Student: The target is a viral minor tail protein: MAVFKKTEIVDGRQFTGGAQNGTNLVQWILSGGGQAMWYSAYRKAPESIVLNRSISPLGFDKVYVGDWIIRKQDGEFIALRPQDLDSEGYEIQ

The starting antibody Fv, numbered sequentially along each chain, is: VH: EVQLLESGGGLVQPGGSLRLSCAASGFTFSDSNMGWVRQAPGKGLEWVSSIAAGGGPIYYADSVKGRFTISRDNSKNTLYLQMNSLRAEDTAVYYCAKESVYEDGIGISYWGQGTLVTVSS VL: DIQMTQSPSSLSASVGDRVTITCRASQYIKSARNWYQQKPGKAPKLLIYSTSNLESGVPSRFSGSGSGTDFTLTISSLQPEDFATYYCQQLYRIPYTFGQGTKVEIK

Predicted complex (target, then binder):
Amino acid sequence: MAVFKKTEIVDGRQFTGGAQNGTNLVQWILSGGGQAMWYSAYRKAPESIVLNRSISPLGFDKVYVGDWIIRKQDGEFIALRPQDLDSEGYEIQ
Amino acid sequence: EVQLLESGGGLVQPGGSLRLSCAASGFTFSDSNMGWVRQAPGKGLEWVSSIAAGGGPIYYADSVKGRFTISRDNSKNTLYLQMNSLRAEDTAVYYCAKESVYEDGIGISYWGQGTLVTVSS
Amino acid sequence: DIQMTQSPSSLSASVGDRVTITCRASQYIKSARNWYQQKPGKAPKLLIYSTSNLESGVPSRFSGSGSGTDFTLTISSLQPEDFATYYCQQLYRIPYTFGQGTKVEIK
């Protein structure tokens, strides 16, 4: 039995919070063919980037401060918590 | 207290233009996503347009795309809707809407009182 | 576009009755649906977001549920102040369409 590993380089950016950072990330997502919108905090909900994904139960996922947005090789944008980077096979270069 | 106060409605002939304004107070307008929803007399609600806090992205309903332009001036806490090439079917009360995120979703958290646009010969 | 069809279009009920309003989407929209209440001469207000979550200040007699293409708004014991028109909305895909409305009248 042979075991194989394939490594790919992708663009990932961390959401560090605030309107400027959030807007810059949304613009990056839009330029890459994704759909997203930044929302400031409201009541108990913290600020987030609402990242449109057809697989999500609501049609979108929320990206919170500290999370990473990664543009996969197929062009899809995904969000990962920083503690999940290693287990999902990502390494910062 | 959150307030959204629309103005600029009125009577206009088909093919004409109007500019609606929405004065916002009681929240940080520059951080808020905003939109317009309209309601024809005796009819239901129709989403018209949305604009993000930073001025983009912008989205339009197909029924108004190319004729209406949403914009905002964060220094004046004001949302705008420029309506060109107006048609009879654009007759409606136009509501200013504040779009907010919730822990488990999104929604229109506040609505203005509306301004009536009547398109008639 | 995703069409949202409410039923019934109108109903009359007595104070204390249980009222159920149904909204059906023309395609699968997952959980991205809200309910709004509009009283005569007033702007709408958000009642329920994401199928089943009550907005702040909404009485517990209101509830939402559903799956697939069908979801419901229920008023467990109708009160006089619940006389209004109710609208569902999908937020799965632009354009964010509303149902045609259900008018609730008190007998």

All structures and binding effects here are computed rather than measured.

The first trial pairs HC Y102W with LC E55F. HC Y102 lies against target Y42 and hydrogen-bonds through its backbone to target K62, while LC E55 forms a salt bridge with target R43. Is predicted binding better, worse or the same?

Tutor: Far worse, with no reliable pose. Phenylalanine cannot form the salt bridge and tryptophan may crowd its site, but either could be responsible.

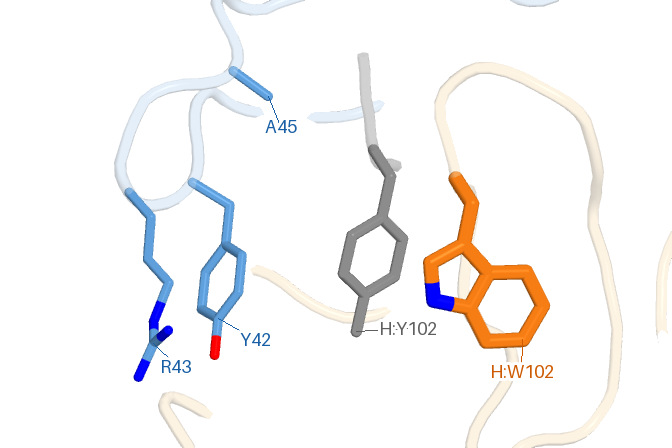
HC Y102W near target Y42, R43 and A45, with the old side chain gray, the new one orange and target residues blue. The close-ups each come from a single predicted structure, whose polar contacts are dashed; a bond that most other predictions lack is treated as absent in the text.

Student: Imagine the starting design with only HC N33W. This asparagine touches target M37 and Y39 and hydrogen-bonds to the backbone of target W38. How does affinity compare?

Tutor: Predicted affinity is much lower, and the pose is uncertain. A small polar side chain probably suits this spot against the target's strand, where tryptophan is too bulky.

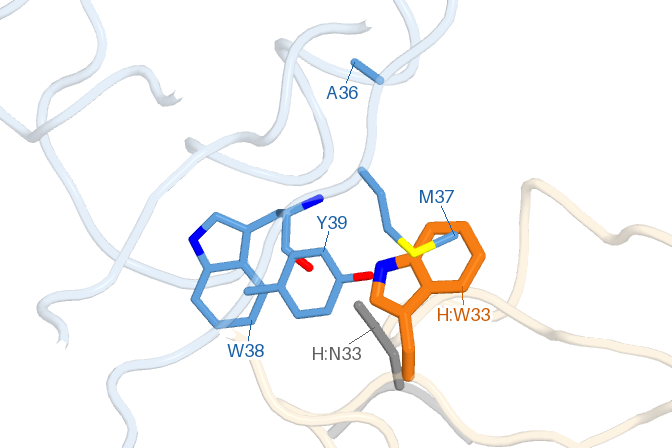
HC N33W, overlaid on the earlier design's pose, beside target A36, M37, W38 and Y39.

Student: HC K98 grazes target Y42, and HC I106 rests on target Y39 and V50. How does HC K98N with HC I106L fare?

Tutor: About equally in the prediction, so neither is kept. HC N98 makes no stable contact, while HC L106 holds target Y39 and trades V50 for F60. Either hydrophobic side chain seems to serve.

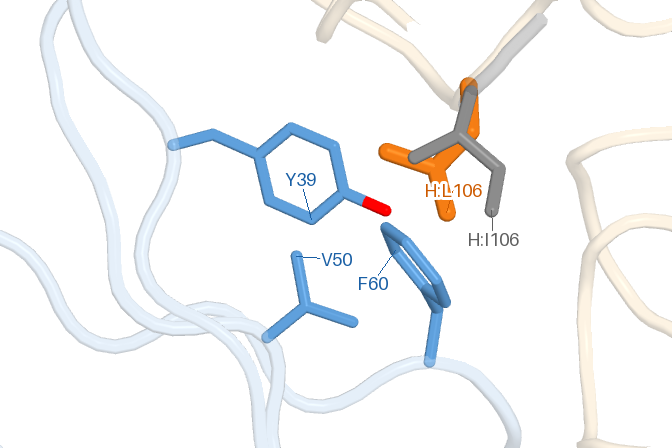
HC I106L with target Y39, V50 and F60.

Student: LC Y92 sits against target G59. Is LC Y92F better, worse or the same?

Tutor: Predicted binding is about the same, and the starting design remains the current lead. The ring still meets target G59, so the hydroxyl appears dispensable.

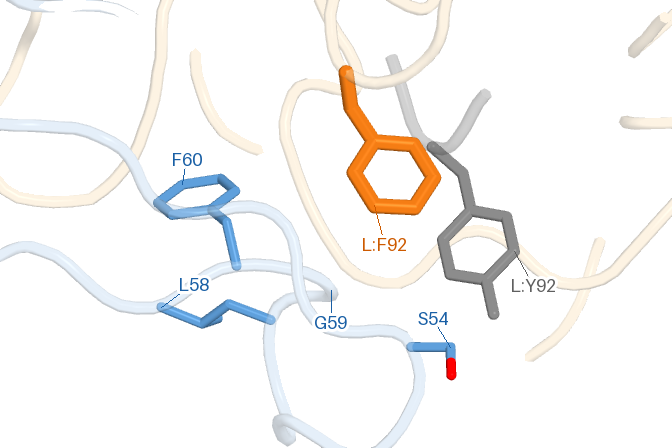
LC Y92F with target S54, L58, G59 and F60.

Student: Suppose HC Y102, the ring against target Y42, changes alone, as HC Y102D. What happens to affinity?

Tutor: It is predicted to fall sharply, leaving no dependable pose. A short, charged aspartate probably cannot replace the aromatic packing.

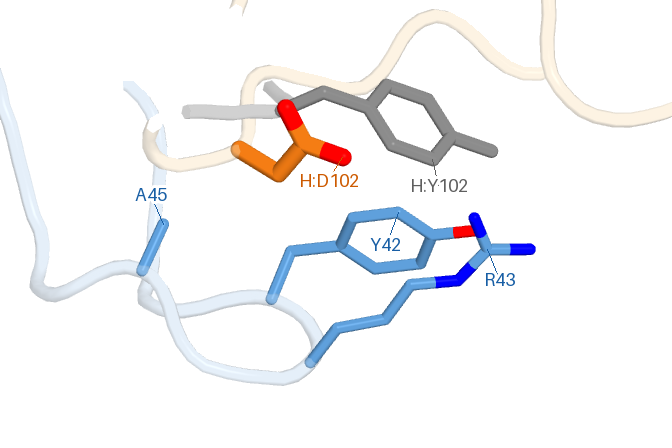
HC Y102D with target Y42, R43 and A45.

Student: HC S100 touches target Y42, and HC V101 touches target Y39 and K62. How does HC S100P with HC V101A do?

Tutor: Far worse computationally, without a trustworthy pose. Proline may distort CDR-H3, though this trial cannot separate the mutations.

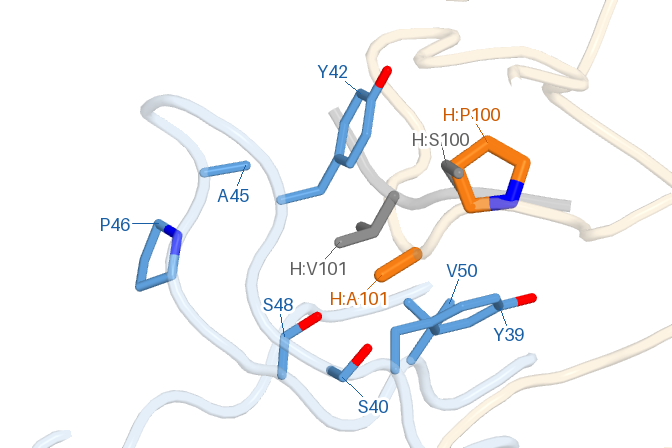
HC S100P and HC V101A with target Y39, Y42 and nearby residues.

Student: HC E103 lies against target K44, and its backbone bonds to target K62. Does HC E103W help, hurt or change nothing?

Tutor: Predicted binding is worse. Tryptophan keeps the backbone bond, hydrogen-bonds to the backbone of target K44 and covers target K44, A45 and P46. LC K30 also reaches target G59, while HC A52 loses target M37. Despite the added contacts, losing a negative charge near two lysines may be costly.

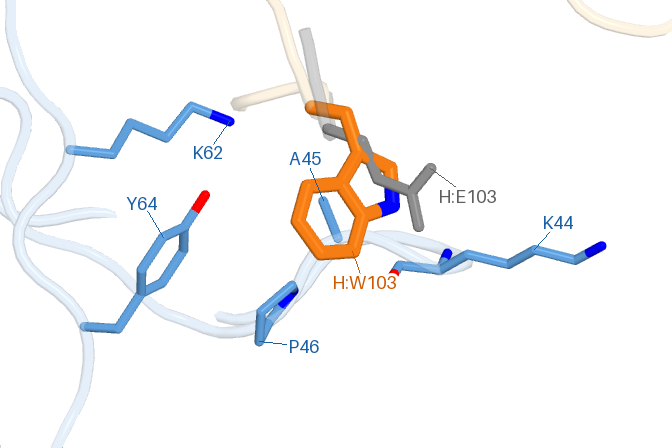
HC E103W with target K44, A45, P46, K62 and Y64.

Student: Imagine HC P57N with HC E103Q. The proline rests on target V26 and L30, and the glutamate on target K44. How does affinity compare?

Tutor: It is predicted to be much lower, with no clear pose. The pair puts a polar group against a hydrophobic helix face and removes the negative charge; either may matter.

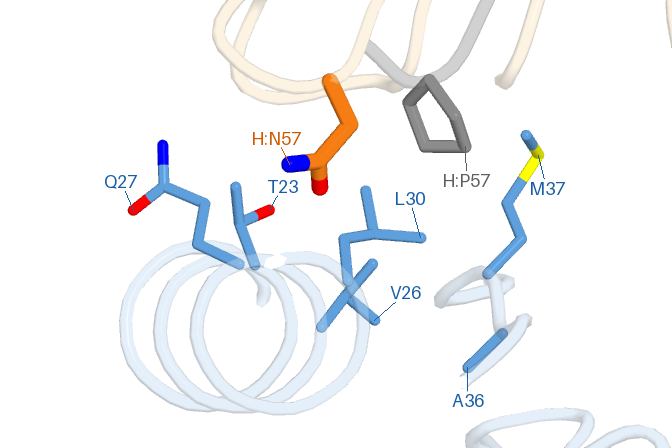
HC P57N with target V26, L30 and nearby residues.

Student: How does HC V101A fare alone, shortening the side chain that meets target Y39 and K62?

Tutor: Better in the prediction, and it becomes the current lead. Alanine keeps target Y39 and gives up K62. The contacts do not explain the gain, though a smaller residue may let the loop settle. This also points to HC S100P as the problem in the earlier pair.

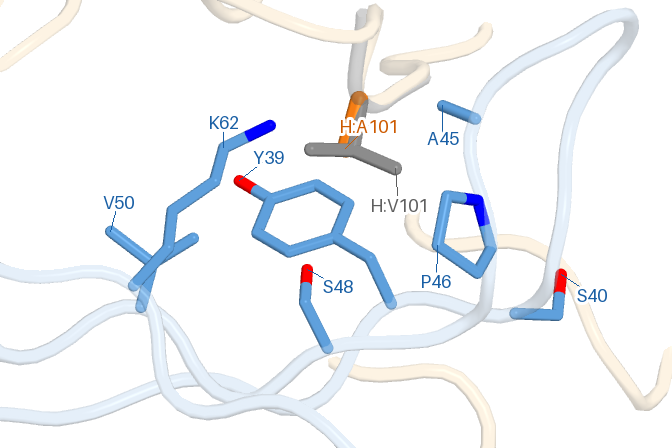
HC V101A with target Y39, K62 and nearby residues.

Student: On that lead, is HC I51Q with HC S100G better, worse or the same? The isoleucine only brushes target M37, and the serine touches target Y42.

Tutor: Predicted binding is far worse, and no convincing pose emerges. Glutamine might disturb the antibody's own packing, or glycine might loosen CDR-H3.

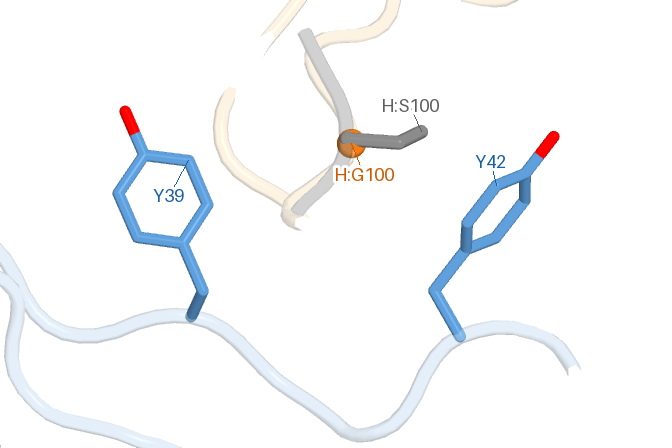
HC S100G with target Y39 and Y42.

Student: HC A52 contacts target M37, while HC D104 has no lasting contact. What affinity is expected with HC A52T and HC D104Y?

Tutor: Much lower than the current lead's. Threonine still meets target M37, tyrosine only skims target L58 and F60, and HC I106 loses target V50. Extra bulk at either position may shift the fit.

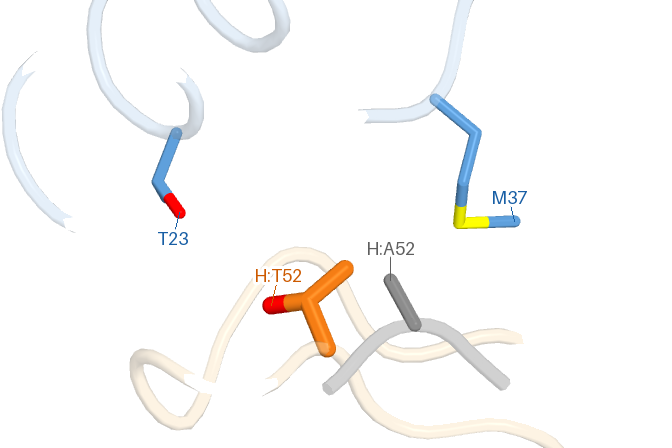
HC A52T with target T23 and M37.

Student: HC G105 grazes target K62, and HC S109 lies against target Y42. How does HC G105E with HC S109D fare?

Tutor: Far worse in the prediction. Aspartate keeps target Y42 and adds a hydrogen bond to it, but glutamate only grazes target K62, and HC E103 loses target K44 and A45. Replacing glycine or crowding negative charges may reshape the loop.

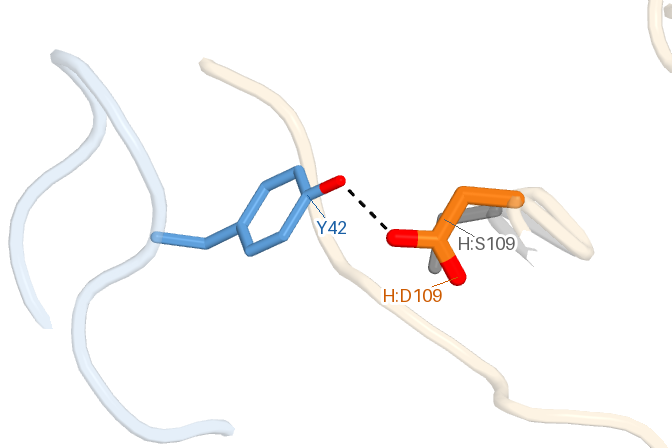
HC S109D with target Y42.

Student: HC G54 has no stable target contact, and HC S100 touches target Y42. Is HC G54L with HC S100D better, worse or the same?

Tutor: Predicted binding is better, so both join HC V101A in the current lead. Leucine reaches A19, Q20 and T23 on the target's helix, while aspartate stays against target Y42. The new packing is a plausible cause, but neither mutation is isolated.

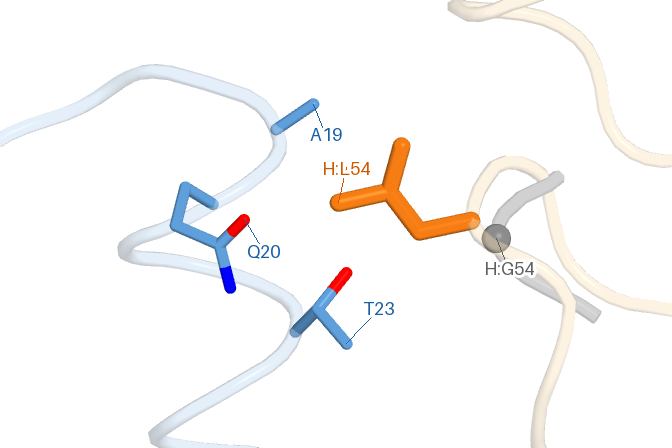
HC G54L with target A19, Q20 and T23.

Student: Imagine that lead with HC Y102Q and HC S109G, changing two residues that touch target Y42. How does affinity compare?

Tutor: Predicted affinity is lower. Glutamine keeps the backbone bond to target K62, but both positions lose target Y42. That probably outweighs a new hydrogen bond from LC R93 to the backbone of target R53.

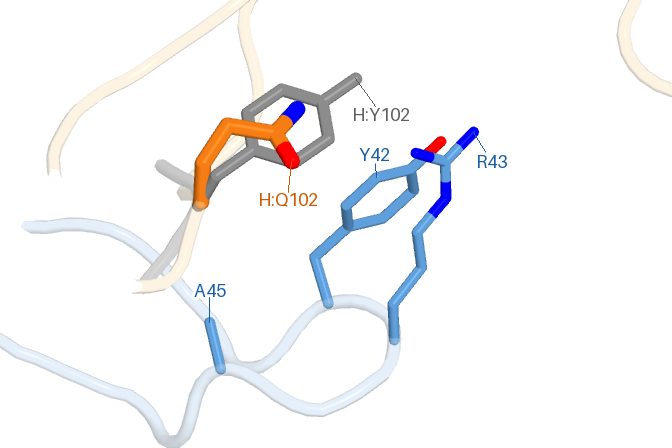
HC Y102Q with target Y42, R43 and A45.

Student: HC A52 now only brushes target M37, and LC E55 pairs with target R43. How does HC A52K with LC E55Q fare?

Tutor: Far worse in the prediction. Lysine lies against target M37, and the salt bridge becomes a hydrogen bond. HC Y110 gains a hydrogen bond to target Y42, while HC D31 loses its packing on target S40. Crowding, the lost charge pair or both could be responsible.

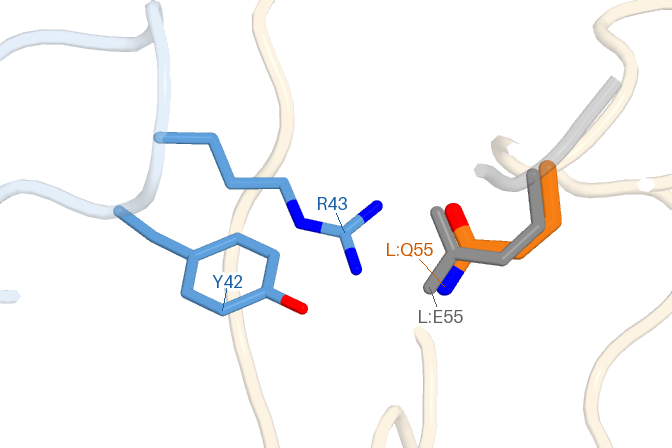
LC E55Q with target Y42 and R43.

Student: Which design is best overall?

Tutor: The one carrying HC G54L, HC S100D and HC V101A. It is predicted to bind better than the start, with moderate confidence in its interface: VH: EVQLLESGGGLVQPGGSLRLSCAASGFTFSDSNMGWVRQAPGKGLEWVSSIAALGGPIYYADSVKGRFTISRDNSKNTLYLQMNSLRAEDTAVYYCAKEDAYEDGIGISYWGQGTLVTVSS VL: DIQMTQSPSSLSASVGDRVTITCRASQYIKSARNWYQQKPGKAPKLLIYSTSNLESGVPSRFSGSGSGTDFTLTISSLQPEDFATYYCQQLYRIPYTFGQGTKVEIK

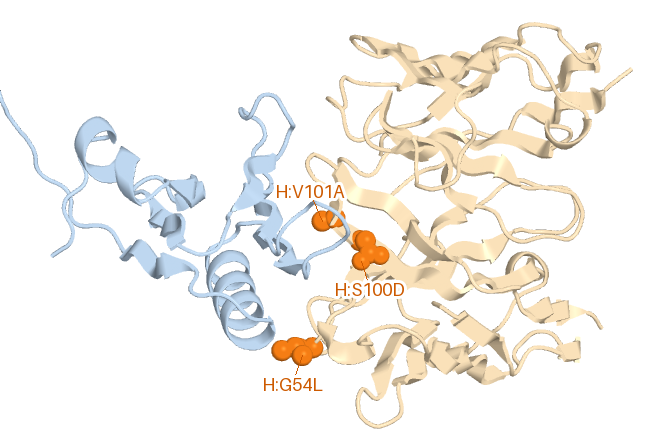
The final complex, with the target pale blue, the binder pale orange and side chains that differ from the start as orange spheres.

Student: What does this target want from a binder?

Tutor: The predictions favor a small polar HC N33 against the target's M37 to Y39 strand, alanine over valine at HC 101, and tyrosine at HC 102 against target Y42. Hydrophobic side chains appear to suit HC 106 and LC 92, with some latitude.

On evidence from paired mutations, they also favor HC L54 and HC P57 against the target's helix, a small HC A52, and serine or aspartate at HC 100. Acidic HC E103 and LC E55 seem worth keeping beside target K44 and R43.

They disfavor tryptophan at HC 33 or 103, aspartate at HC 102 and probably proline at HC 100. Extra contacts alone do not guarantee better predicted binding.